# Interface mutations in a nanobody designed against a DUF2200 protein

The target is a DUF2200 domain-containing protein from the Terrabacteria group, and the sequence used may represent one domain of it.

Target sequence: MTNNEKLFNMPFSKIYDLYVKKVERKNQDKAKINELLFWLYGYESDSIDQLVNSDITLEAFISQAPNKNESRHLIKGVICGVRIEEIKDPMYQEIRYLDKVIDELAKGRDINKIKRKKD

Starting nanobody (VHH, 123 residues): EVQLVESGGGLVQPGGSLRLSCAASGFNFSYAFMSWVRQAPGKGLEWIGRIVSPSFLKYNPSLESLVTISRDNSKNTLYLQMNSLRAEDTATYYCARASKGVYSDNPGALKYWGQGTTVTVSS

Structure prediction before any mutation:
Amino acid sequence: MTNNEKLFNMPFSKIYDLYVKKVERKNQDKAKINELLFWLYGYESDSIDQLVNSDITLEAFISQAPNKNESRHLIKGVICGVRIEEIKDPMYQEIRYLDKVIDELAKGRDINKIKRKKD
Amino acid sequence: EVQLVESGGGLVQPGGSLRLSCAASGFNFSYAFMSWVRQAPGKGLEWIGRIVSPSFLKYNPSLESLVTISRDNSKNTLYLQMNSLRAEDTATYYCARASKGVYSDNPGALKYWGQGTTVTVSS
């Protein structure tokens, strides 16, 4: 199993827990994680709470998203040593969109600026 | 090693009620998405609904008033309660699930199936 396949098959619950720890270490409210997941992938907060208590994989969480915001393609820059706009694998790129917005939240960026808008 | 065994089918009069059970084994039932599907004689598969928890549950809109899906994780059992049954509800009823870590509301994407239990609604 490749490194990408290991990431794709990781339980979403484990990724979510890591995001909560990251943002709470920086004194950010974990509820803003759910706000970003709604903006990015259309998940309501109640659905996220239930999916965290399921065996859903990270790949399935993204591929089965209720609504993928087209403005997510405006998320650019470097995360985890890679430049997002240069990523060729669509699923790997989706995961790095998520990583990038959580990193920006943890760094205290205004959530309304994290949520990219066309124009 | 995934096993799903439905039970509780039988003959019931129109207007009657029936509860179907699905005994599950071979996987971590508490975290798995589970689905009910039915097939009337001579018809295609009709998705009834799916559940992972009482708060993450979806029904086929055309059947929503007829059915209630629930589960008891301590007994590894999925349930389908049916009320106000009609002749057109005569079918084989299946419990099913997709591959680990996913769900689908399309019966064609479900991977593991029970053998089904037959419900006949007739006077």
């Amino acid at each position: 199993m490749t490194n990408n396949e290991k990431l794709f098959n990781m339980p979403f619950s484990k990724i979510y827990d890591l995001y909560v720890k990251k943002v709470e270490r920086k004194n950010q409210d974990k509820a803003k994680i759910n706000e970003l997941l709604f903006w990015l992938y259309g998940y309501e907060s109640d659905s996220i709470d239930q999916l965290v208590n399921s065996d859903i994989t990270l790949e399935a969480f993204i591929s089965q998203a209720p609504n993928k915001n087209e403005s997510r393609h405006l998320i650019k820059g470097v995360i985890c040593g890679v430049r997002i706009e240069e990523i060729k694998d669509p699923m790997y790129q989706e995961i790095r969109y998520l990583d990038k917005v959580i990193d920006e939240l943890a760094k205290g960026r205004d959530i309304n600026k994290i949520k990219r808008k066309k124009d | 090693e995934v096993q799903l065994v439905e039970s509780g089918g039988g003959l019931v009069q129109p207007g009657g009620s029936l509860r179907l059970s699905c005994a599950a084994s071979g996987f971590n039932f508490s975290y798995a998405f589970m689905s009910w599907v039915r097939q009337a004689p001579g018809k295609g598969l009709e998705w009834i609904g799916r559940i992972v928890s009482p708060s993450f549950l979806k029904y086929n809109p055309s059947l929503e008033s007829l059915v209630t899906i629930s589960r008891d994780n301590s007994k590894n059992t999925l349930y389908l309660q049916m009320n106000s049954l009609r002749a057109e509800d005569t079918a084989t009823y299946y419990c099913a699930r997709a591959s680990k870590g996913v769900y689908s509301d399309n019966p064609g994407a479900l991977k593991y199936w029970g053998q089904g239990t037959t419900v006949t609604v007739s006077s």

Residues are numbered sequentially along each chain, without an antibody numbering scheme. The site on the target comprises a helical stretch (Ser47, Gln50, Leu51, Asn53), a loop (Ser54, Asp55, Ile56, Thr57) and a second helical stretch (Glu59, Ala60, Ser63, Gln64). All structures and outcomes described here are computational predictions rather than measurements.

In the starting design, Tyr31 of the binder's CDR1 lies against target Asn53, Ser54 and Asp55, with a main-chain hydrogen bond to Asp55, while binder Phe33 rests on target Leu51, Ser54 and Ile56. CDR2 faces the first helical stretch, and CDR3 meets the end of the loop and the second helical stretch. Each variant is made from, and compared with, the best design so far, termed the parent.

## 1. Y103F

When Y103F is modeled, the complex with the target is destabilized. In the parent, Tyr103 of CDR3 lies against target Gln64 and hydrogen-bonds to it through the binder backbone. Phenylalanine lacks only the hydroxyl, yet the variant has no reliable predicted pose. The hydroxyl therefore appears to matter, although a backbone hydrogen bond does not explain why.

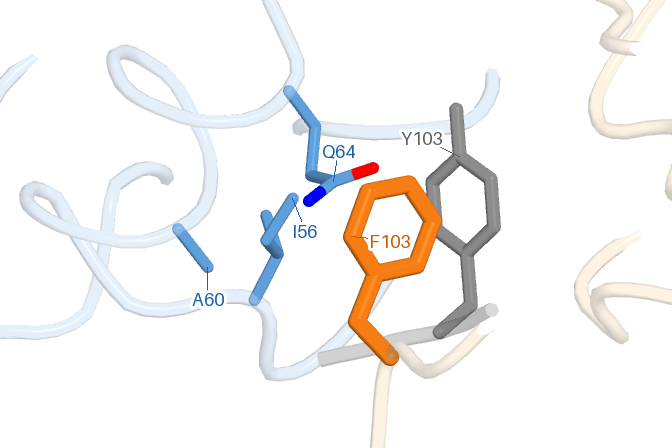
Y103F, with the old side chain in gray, the new one in orange, and target Ile56, Ala60 and Gln64 in blue. Here and below, any dashes link polar atoms that lie close in one sampled model; the text goes by what most predictions agree on, which may be fewer bonds.

## 2. S53K

The binding prediction for S53K is essentially no change. Ser53 of CDR2 hydrogen-bonds to target Gln50, whereas lysine lies along target Gln50 and Asn53 and bonds to the Asn53 backbone. The new contacts plausibly compensate for the lost bond. The parent is retained.

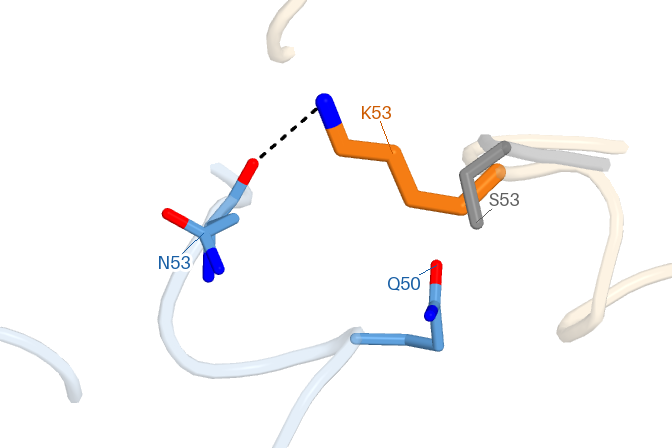
S53K beside target Gln50 and Asn53.

## 3. Y103S

With Y103S, the complex is predicted to form far less readily. Serine removes the CDR3 ring that rests on target Gln64, and the nanobody can no longer be placed with confidence. A hydroxyl on a short side chain is apparently no substitute for tyrosine.

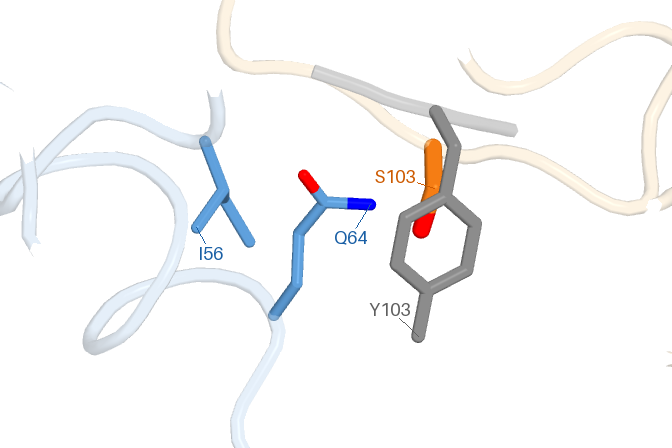
Y103S overlaid on the parent's pose, with target Ile56 and Gln64.

## 4. V52Y

Modeling V52Y gives a less stable complex. Val52 of CDR2 only grazes target Ser54, and tyrosine in its place yields no dependable binding geometry. A large, rigid ring may be more than this part of the interface can accommodate.

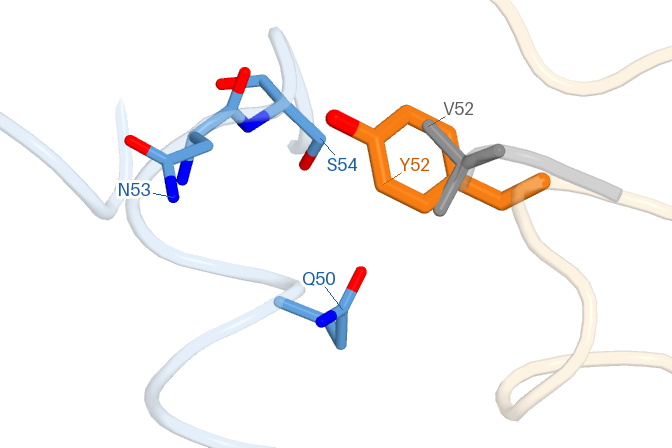
V52Y near target Gln50, Asn53 and Ser54.

## 5. V102A

For V102A, the computed result is a loss in binding. Val102 of CDR3 sits against target Ala60, and with alanine the pose becomes uncertain. Trimming the side chain probably removes nonpolar surface needed to cover the small methyl group of Ala60.

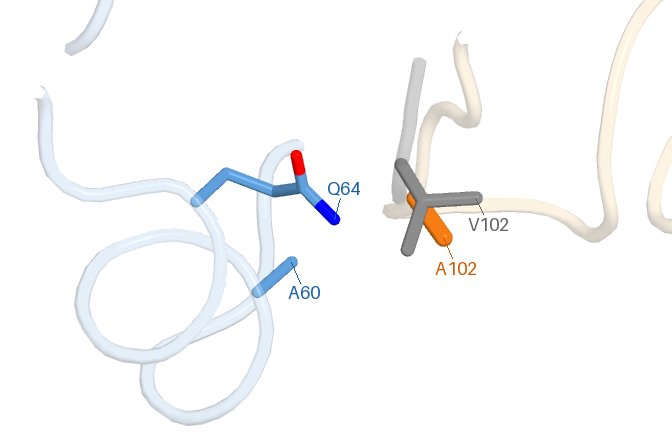
V102A with target Ala60 and Gln64.

## 6. G101Y

Upon G101Y, the complex is expected to form much less readily. Gly101 of CDR3 makes a backbone-to-backbone hydrogen bond with target Thr57, while the variant has no well-defined pose. Glycine permits close approach and unusual backbone angles, either of which this bond may require.

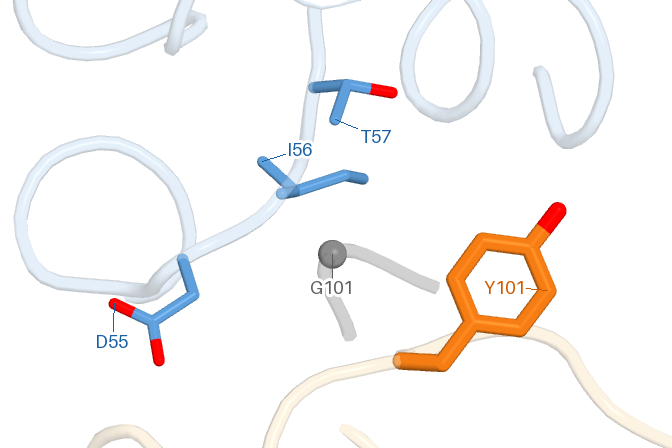
G101Y beside target Asp55, Ile56 and Thr57.

## 7. F56L

When F56L is modeled, the complex is strongly destabilized. Phe56 of CDR2 covers target Ser47 and Leu51 in the first helical stretch, and no trustworthy pose emerges with leucine. Since leucine is also hydrophobic, the reach or flat face of the ring is likely to be the relevant property.

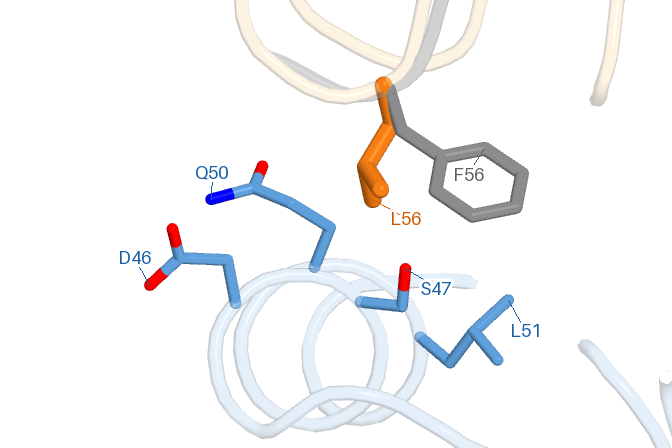
F56L superposed on the parent's pose, with target Asp46, Ser47, Gln50 and Leu51.

## 8. V102W

The binding prediction for V102W is a large gain. Where the CDR3 valine meets only target Ala60, tryptophan keeps that contact and extends to Glu59, Ser63 and Gln64. The small Ala60 side chain probably leaves a shallow hollow on the helix, which the broad indole can fill while lying against the surrounding polar residues. This variant becomes the parent.

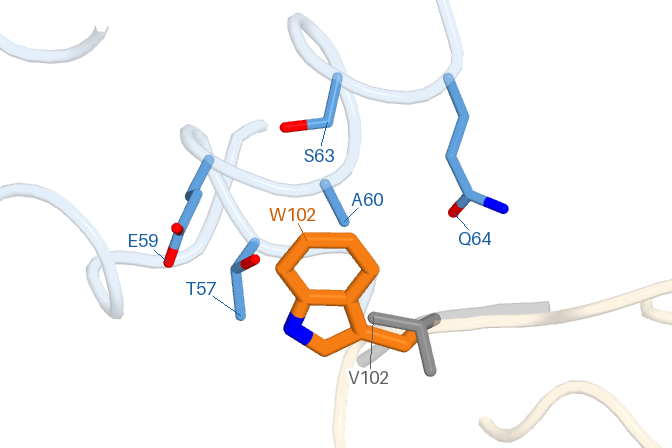
V102W with target Thr57, Glu59, Ala60, Ser63 and Gln64.

## 9. W102S

With W102S, the modeled complex forms far less readily. Serine at this CDR3 position loses the tryptophan's contacts with target Glu59 and Ser63 and only brushes Ala60 and Gln64. Together with the alanine variant, this suggests that the contribution of the position depends on how much of the helix its side chain covers.

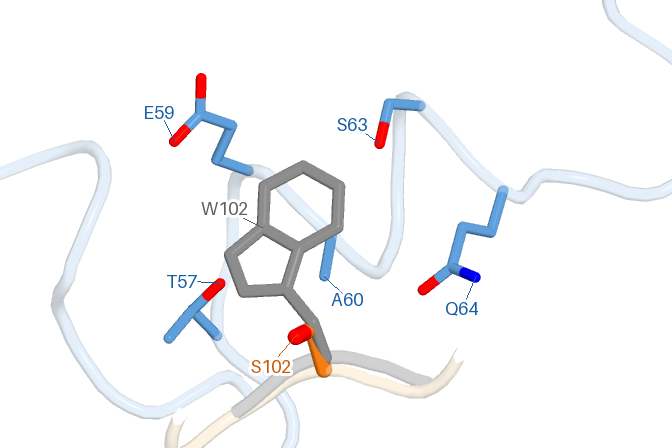
W102S facing target Thr57, Glu59, Ala60, Ser63 and Gln64.

## 10. G101R

Modeling G101R gives a greatly destabilized complex. The parent's main-chain bond from CDR3 to target Thr57 gives way to an uncertain pose. Arginine is flexible and could in principle pair with nearby target Asp55, but neither property seems to offset the loss of glycine.

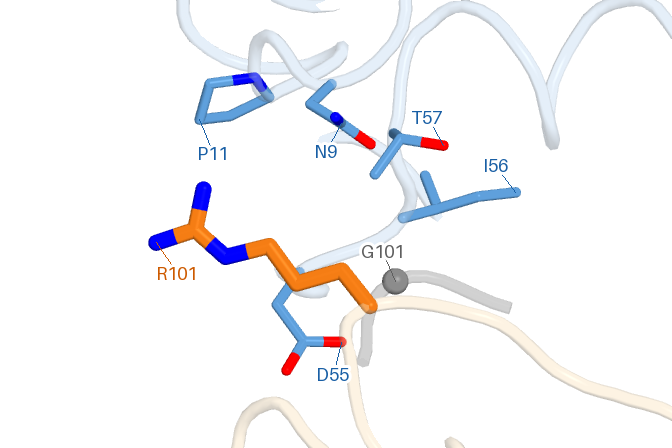
G101R with target Asn9, Pro11, Asp55, Ile56 and Thr57.

## 11. G101Y

For G101Y, now in the parent carrying Trp102, the prediction is a large loss in binding. Replacing the glycine that bonds to target Thr57 again leaves the nanobody without a reliable placement. The broader packing of the adjacent tryptophan does not appear to relax the constraint on binder position 101.

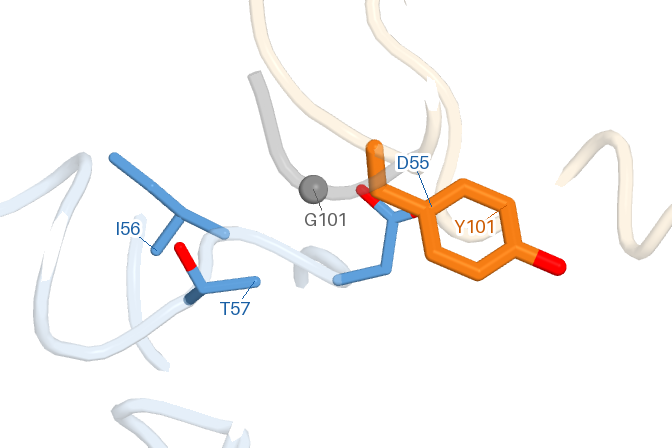
G101Y laid onto the parent's pose, beside target Asp55, Ile56 and Thr57.

## 12. Y103H

Upon Y103H, the complex is computed to form much less readily. The parent's tyrosine provides packing and a backbone hydrogen bond at target Gln64, whereas the histidine variant cannot be positioned with confidence. Its smaller, more polar ring presumably reproduces the tyrosine's fit poorly, despite being aromatic and able to hydrogen-bond.

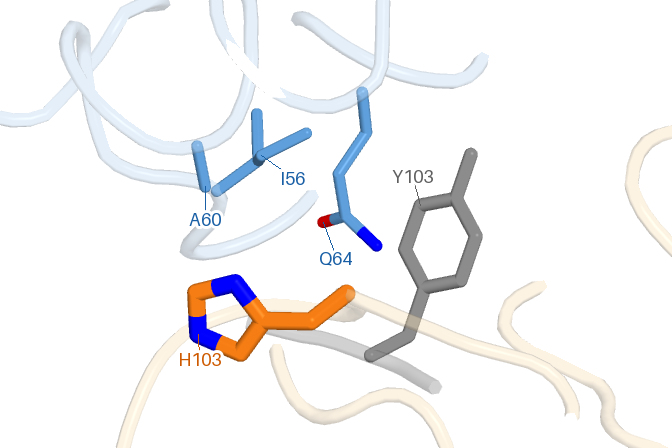
Y103H overlaid on the parent's pose, with target Ile56, Ala60 and Gln64.

## 13. V52I

When V52I is modeled, the stability of the complex is largely unaffected. Isoleucine turns the CDR2 valine's marginal contact with target Ser54 into steady packing, but binder Phe33 loses its contact with target Ile56. These changes may cancel, and the mutation is not carried forward.

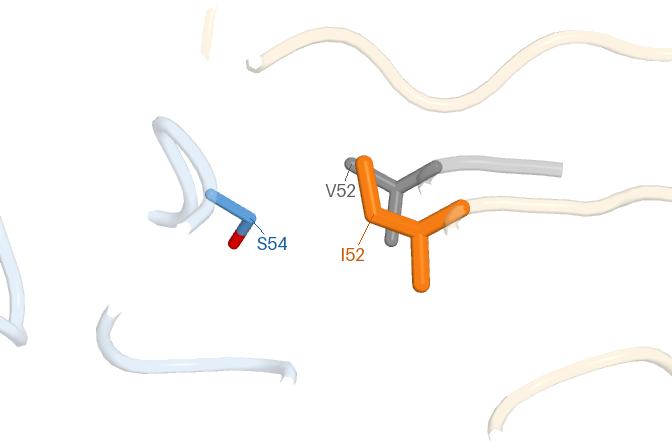
V52I next to target Ser54.

## 14. S30T

The binding prediction for S30T is no appreciable change. Neither serine nor threonine at this CDR1 position makes a persistent contact with the target, consistent with a conservative exchange outside the interface. The parent keeps Ser30.

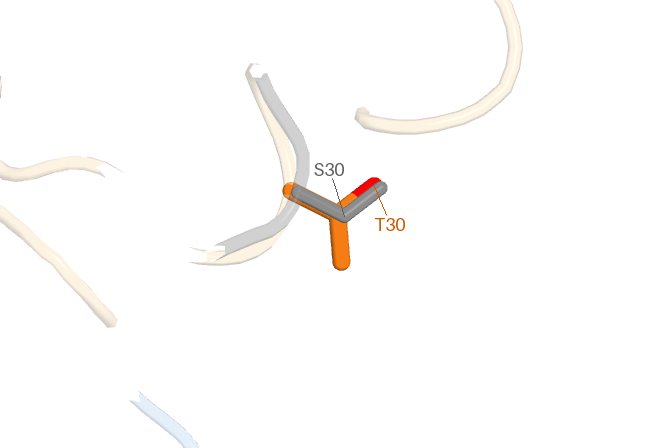
S30T, with no target residue close enough to be drawn.

## 15. Y103E

With Y103E, the complex is predicted to form far less readily. Glutamate replaces the CDR3 ring lying on target Gln64 with a flexible, charged group, and no convincing pose results. Loss of the ring may be sufficient explanation, because uncharged serine is also severely penalized in the starting design.

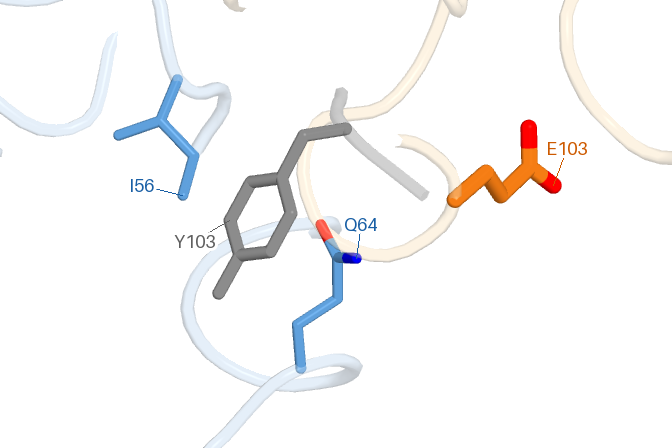
Y103E superposed on the parent's pose, with target Ile56 and Gln64.

## 16. V52L

Modeling V52L gives a more stable complex. The CDR2 valine scarcely reaches target Ser54, whereas leucine settles against both Ser54 and Gln50. Leucine branches farther from the backbone than valine or isoleucine, which may let it reach Gln50 without the bulk of tyrosine. This variant, carrying Leu52 and Trp102, becomes the parent.

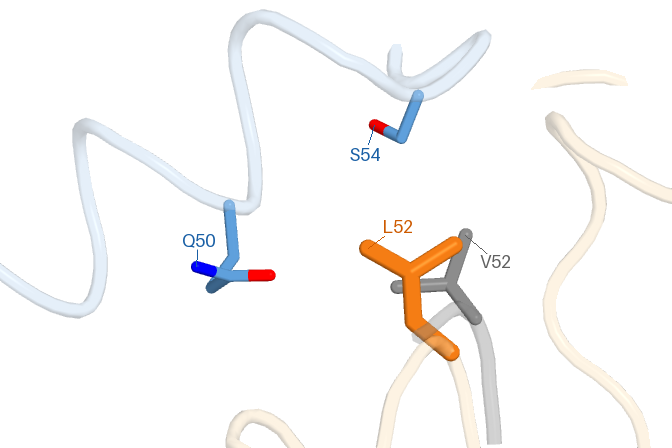
V52L with target Gln50 and Ser54.

## 17. Y103S

For Y103S, now alongside binder Leu52 and Trp102, the computed result is a large loss in binding. Serine retains only a glancing contact with target Gln64, in place of the tyrosine's packing and backbone bond. Elsewhere, binder Phe33 loses its packing against target Leu51 and Ser54, as does binder Leu52 against target Gln50. A new salt bridge between binder Arg97 and target Asp55 does not make up the difference. These wider changes suggest that Tyr103 helps orient the whole nanobody.

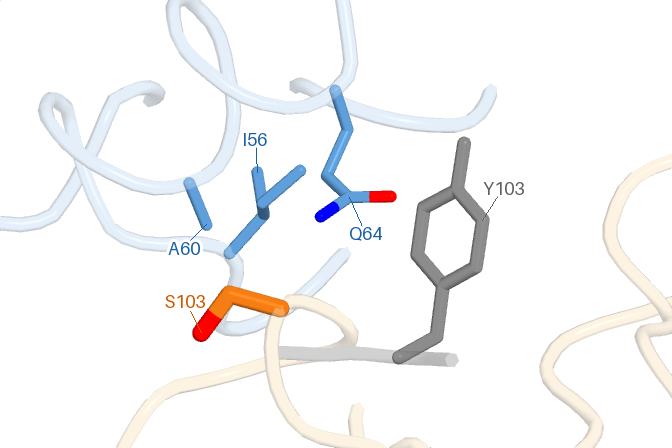
Y103S near target Ile56, Ala60 and Gln64.

## 18. S53E

Upon S53E, the complex is expected to form less readily. Glutamate in CDR2 rests against target Gln50 but lacks the serine's hydrogen bond to it, while binder Ser55 switches from packing against Gln50 to hydrogen-bonding with it. Unlike lysine, glutamate cannot donate a hydrogen bond to the backbone of target Asn53, which may account for their different outcomes. The parent keeps Ser53.

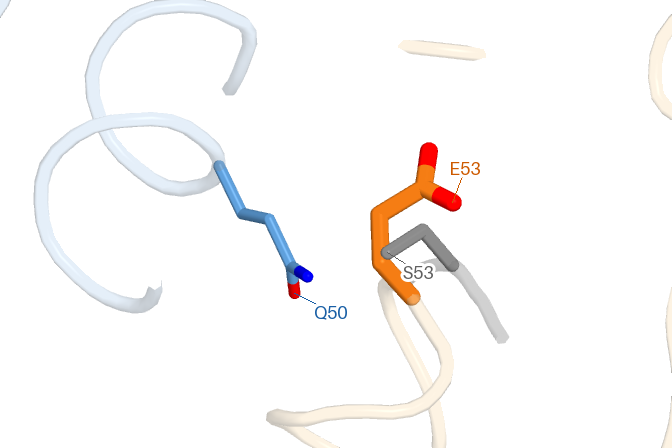
S53E beside target Gln50.

## Final design and interface requirements

The best design combines V52L and V102W. Its predicted binding is far better than that of the starting nanobody, and its interface is modeled with moderate confidence.

Final sequence: EVQLVESGGGLVQPGGSLRLSCAASGFNFSYAFMSWVRQAPGKGLEWIGRILSPSFLKYNPSLESLVTISRDNSKNTLYLQMNSLRAEDTATYYCARASKGWYSDNPGALKYWGQGTTVTVSS

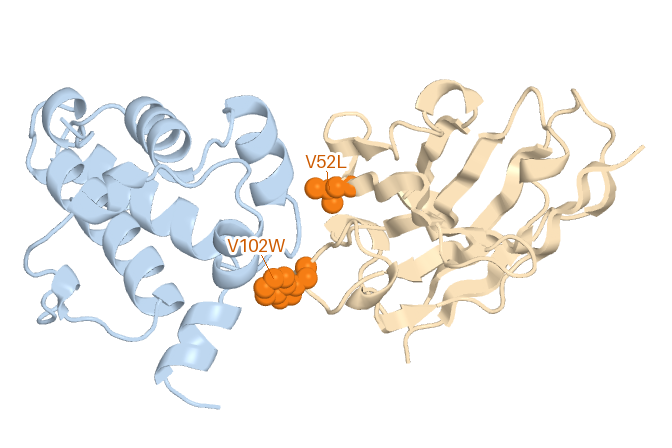
The final complex, with the target in pale blue, the binder in pale orange, and the side chains introduced by V52L and V102W as orange spheres.

The predictions favor a binder that hydrogen-bonds to the backbone of the target loop and covers the flanking helices with aromatic side chains. In CDR3, this means glycine at position 101, bonded to target Thr57, then tryptophan at 102, spread over target Glu59, Ala60, Ser63 and Gln64, then tyrosine at 103, against Gln64. Bulky residues at 101 and small ones at 102 are disfavored. Every replacement tested at 103 lowers predicted binding, phenylalanine plainly and serine, histidine and glutamate severely.

In CDR2, the models prefer phenylalanine to leucine at binder position 56, where the ring lies on target Gln50 and Leu51 in the final design. Binder position 52 is best served by an aliphatic side chain that reaches target Gln50 and Ser54: leucine is favored, isoleucine offers no advantage over valine, and tyrosine is disfavored. Binder position 53 accepts serine or lysine, both hydrogen-bond donors, more readily than glutamate.

In CDR1, position 30 tolerates threonine. Binder Tyr31 and Phe33 are not varied, so their importance is inferred from their contacts along the target loop alone. Overall, the predictions favor added nonpolar coverage where a side chain falls short of the target, and disfavor shrinking the aromatic contacts or crowding the backbone at target Thr57.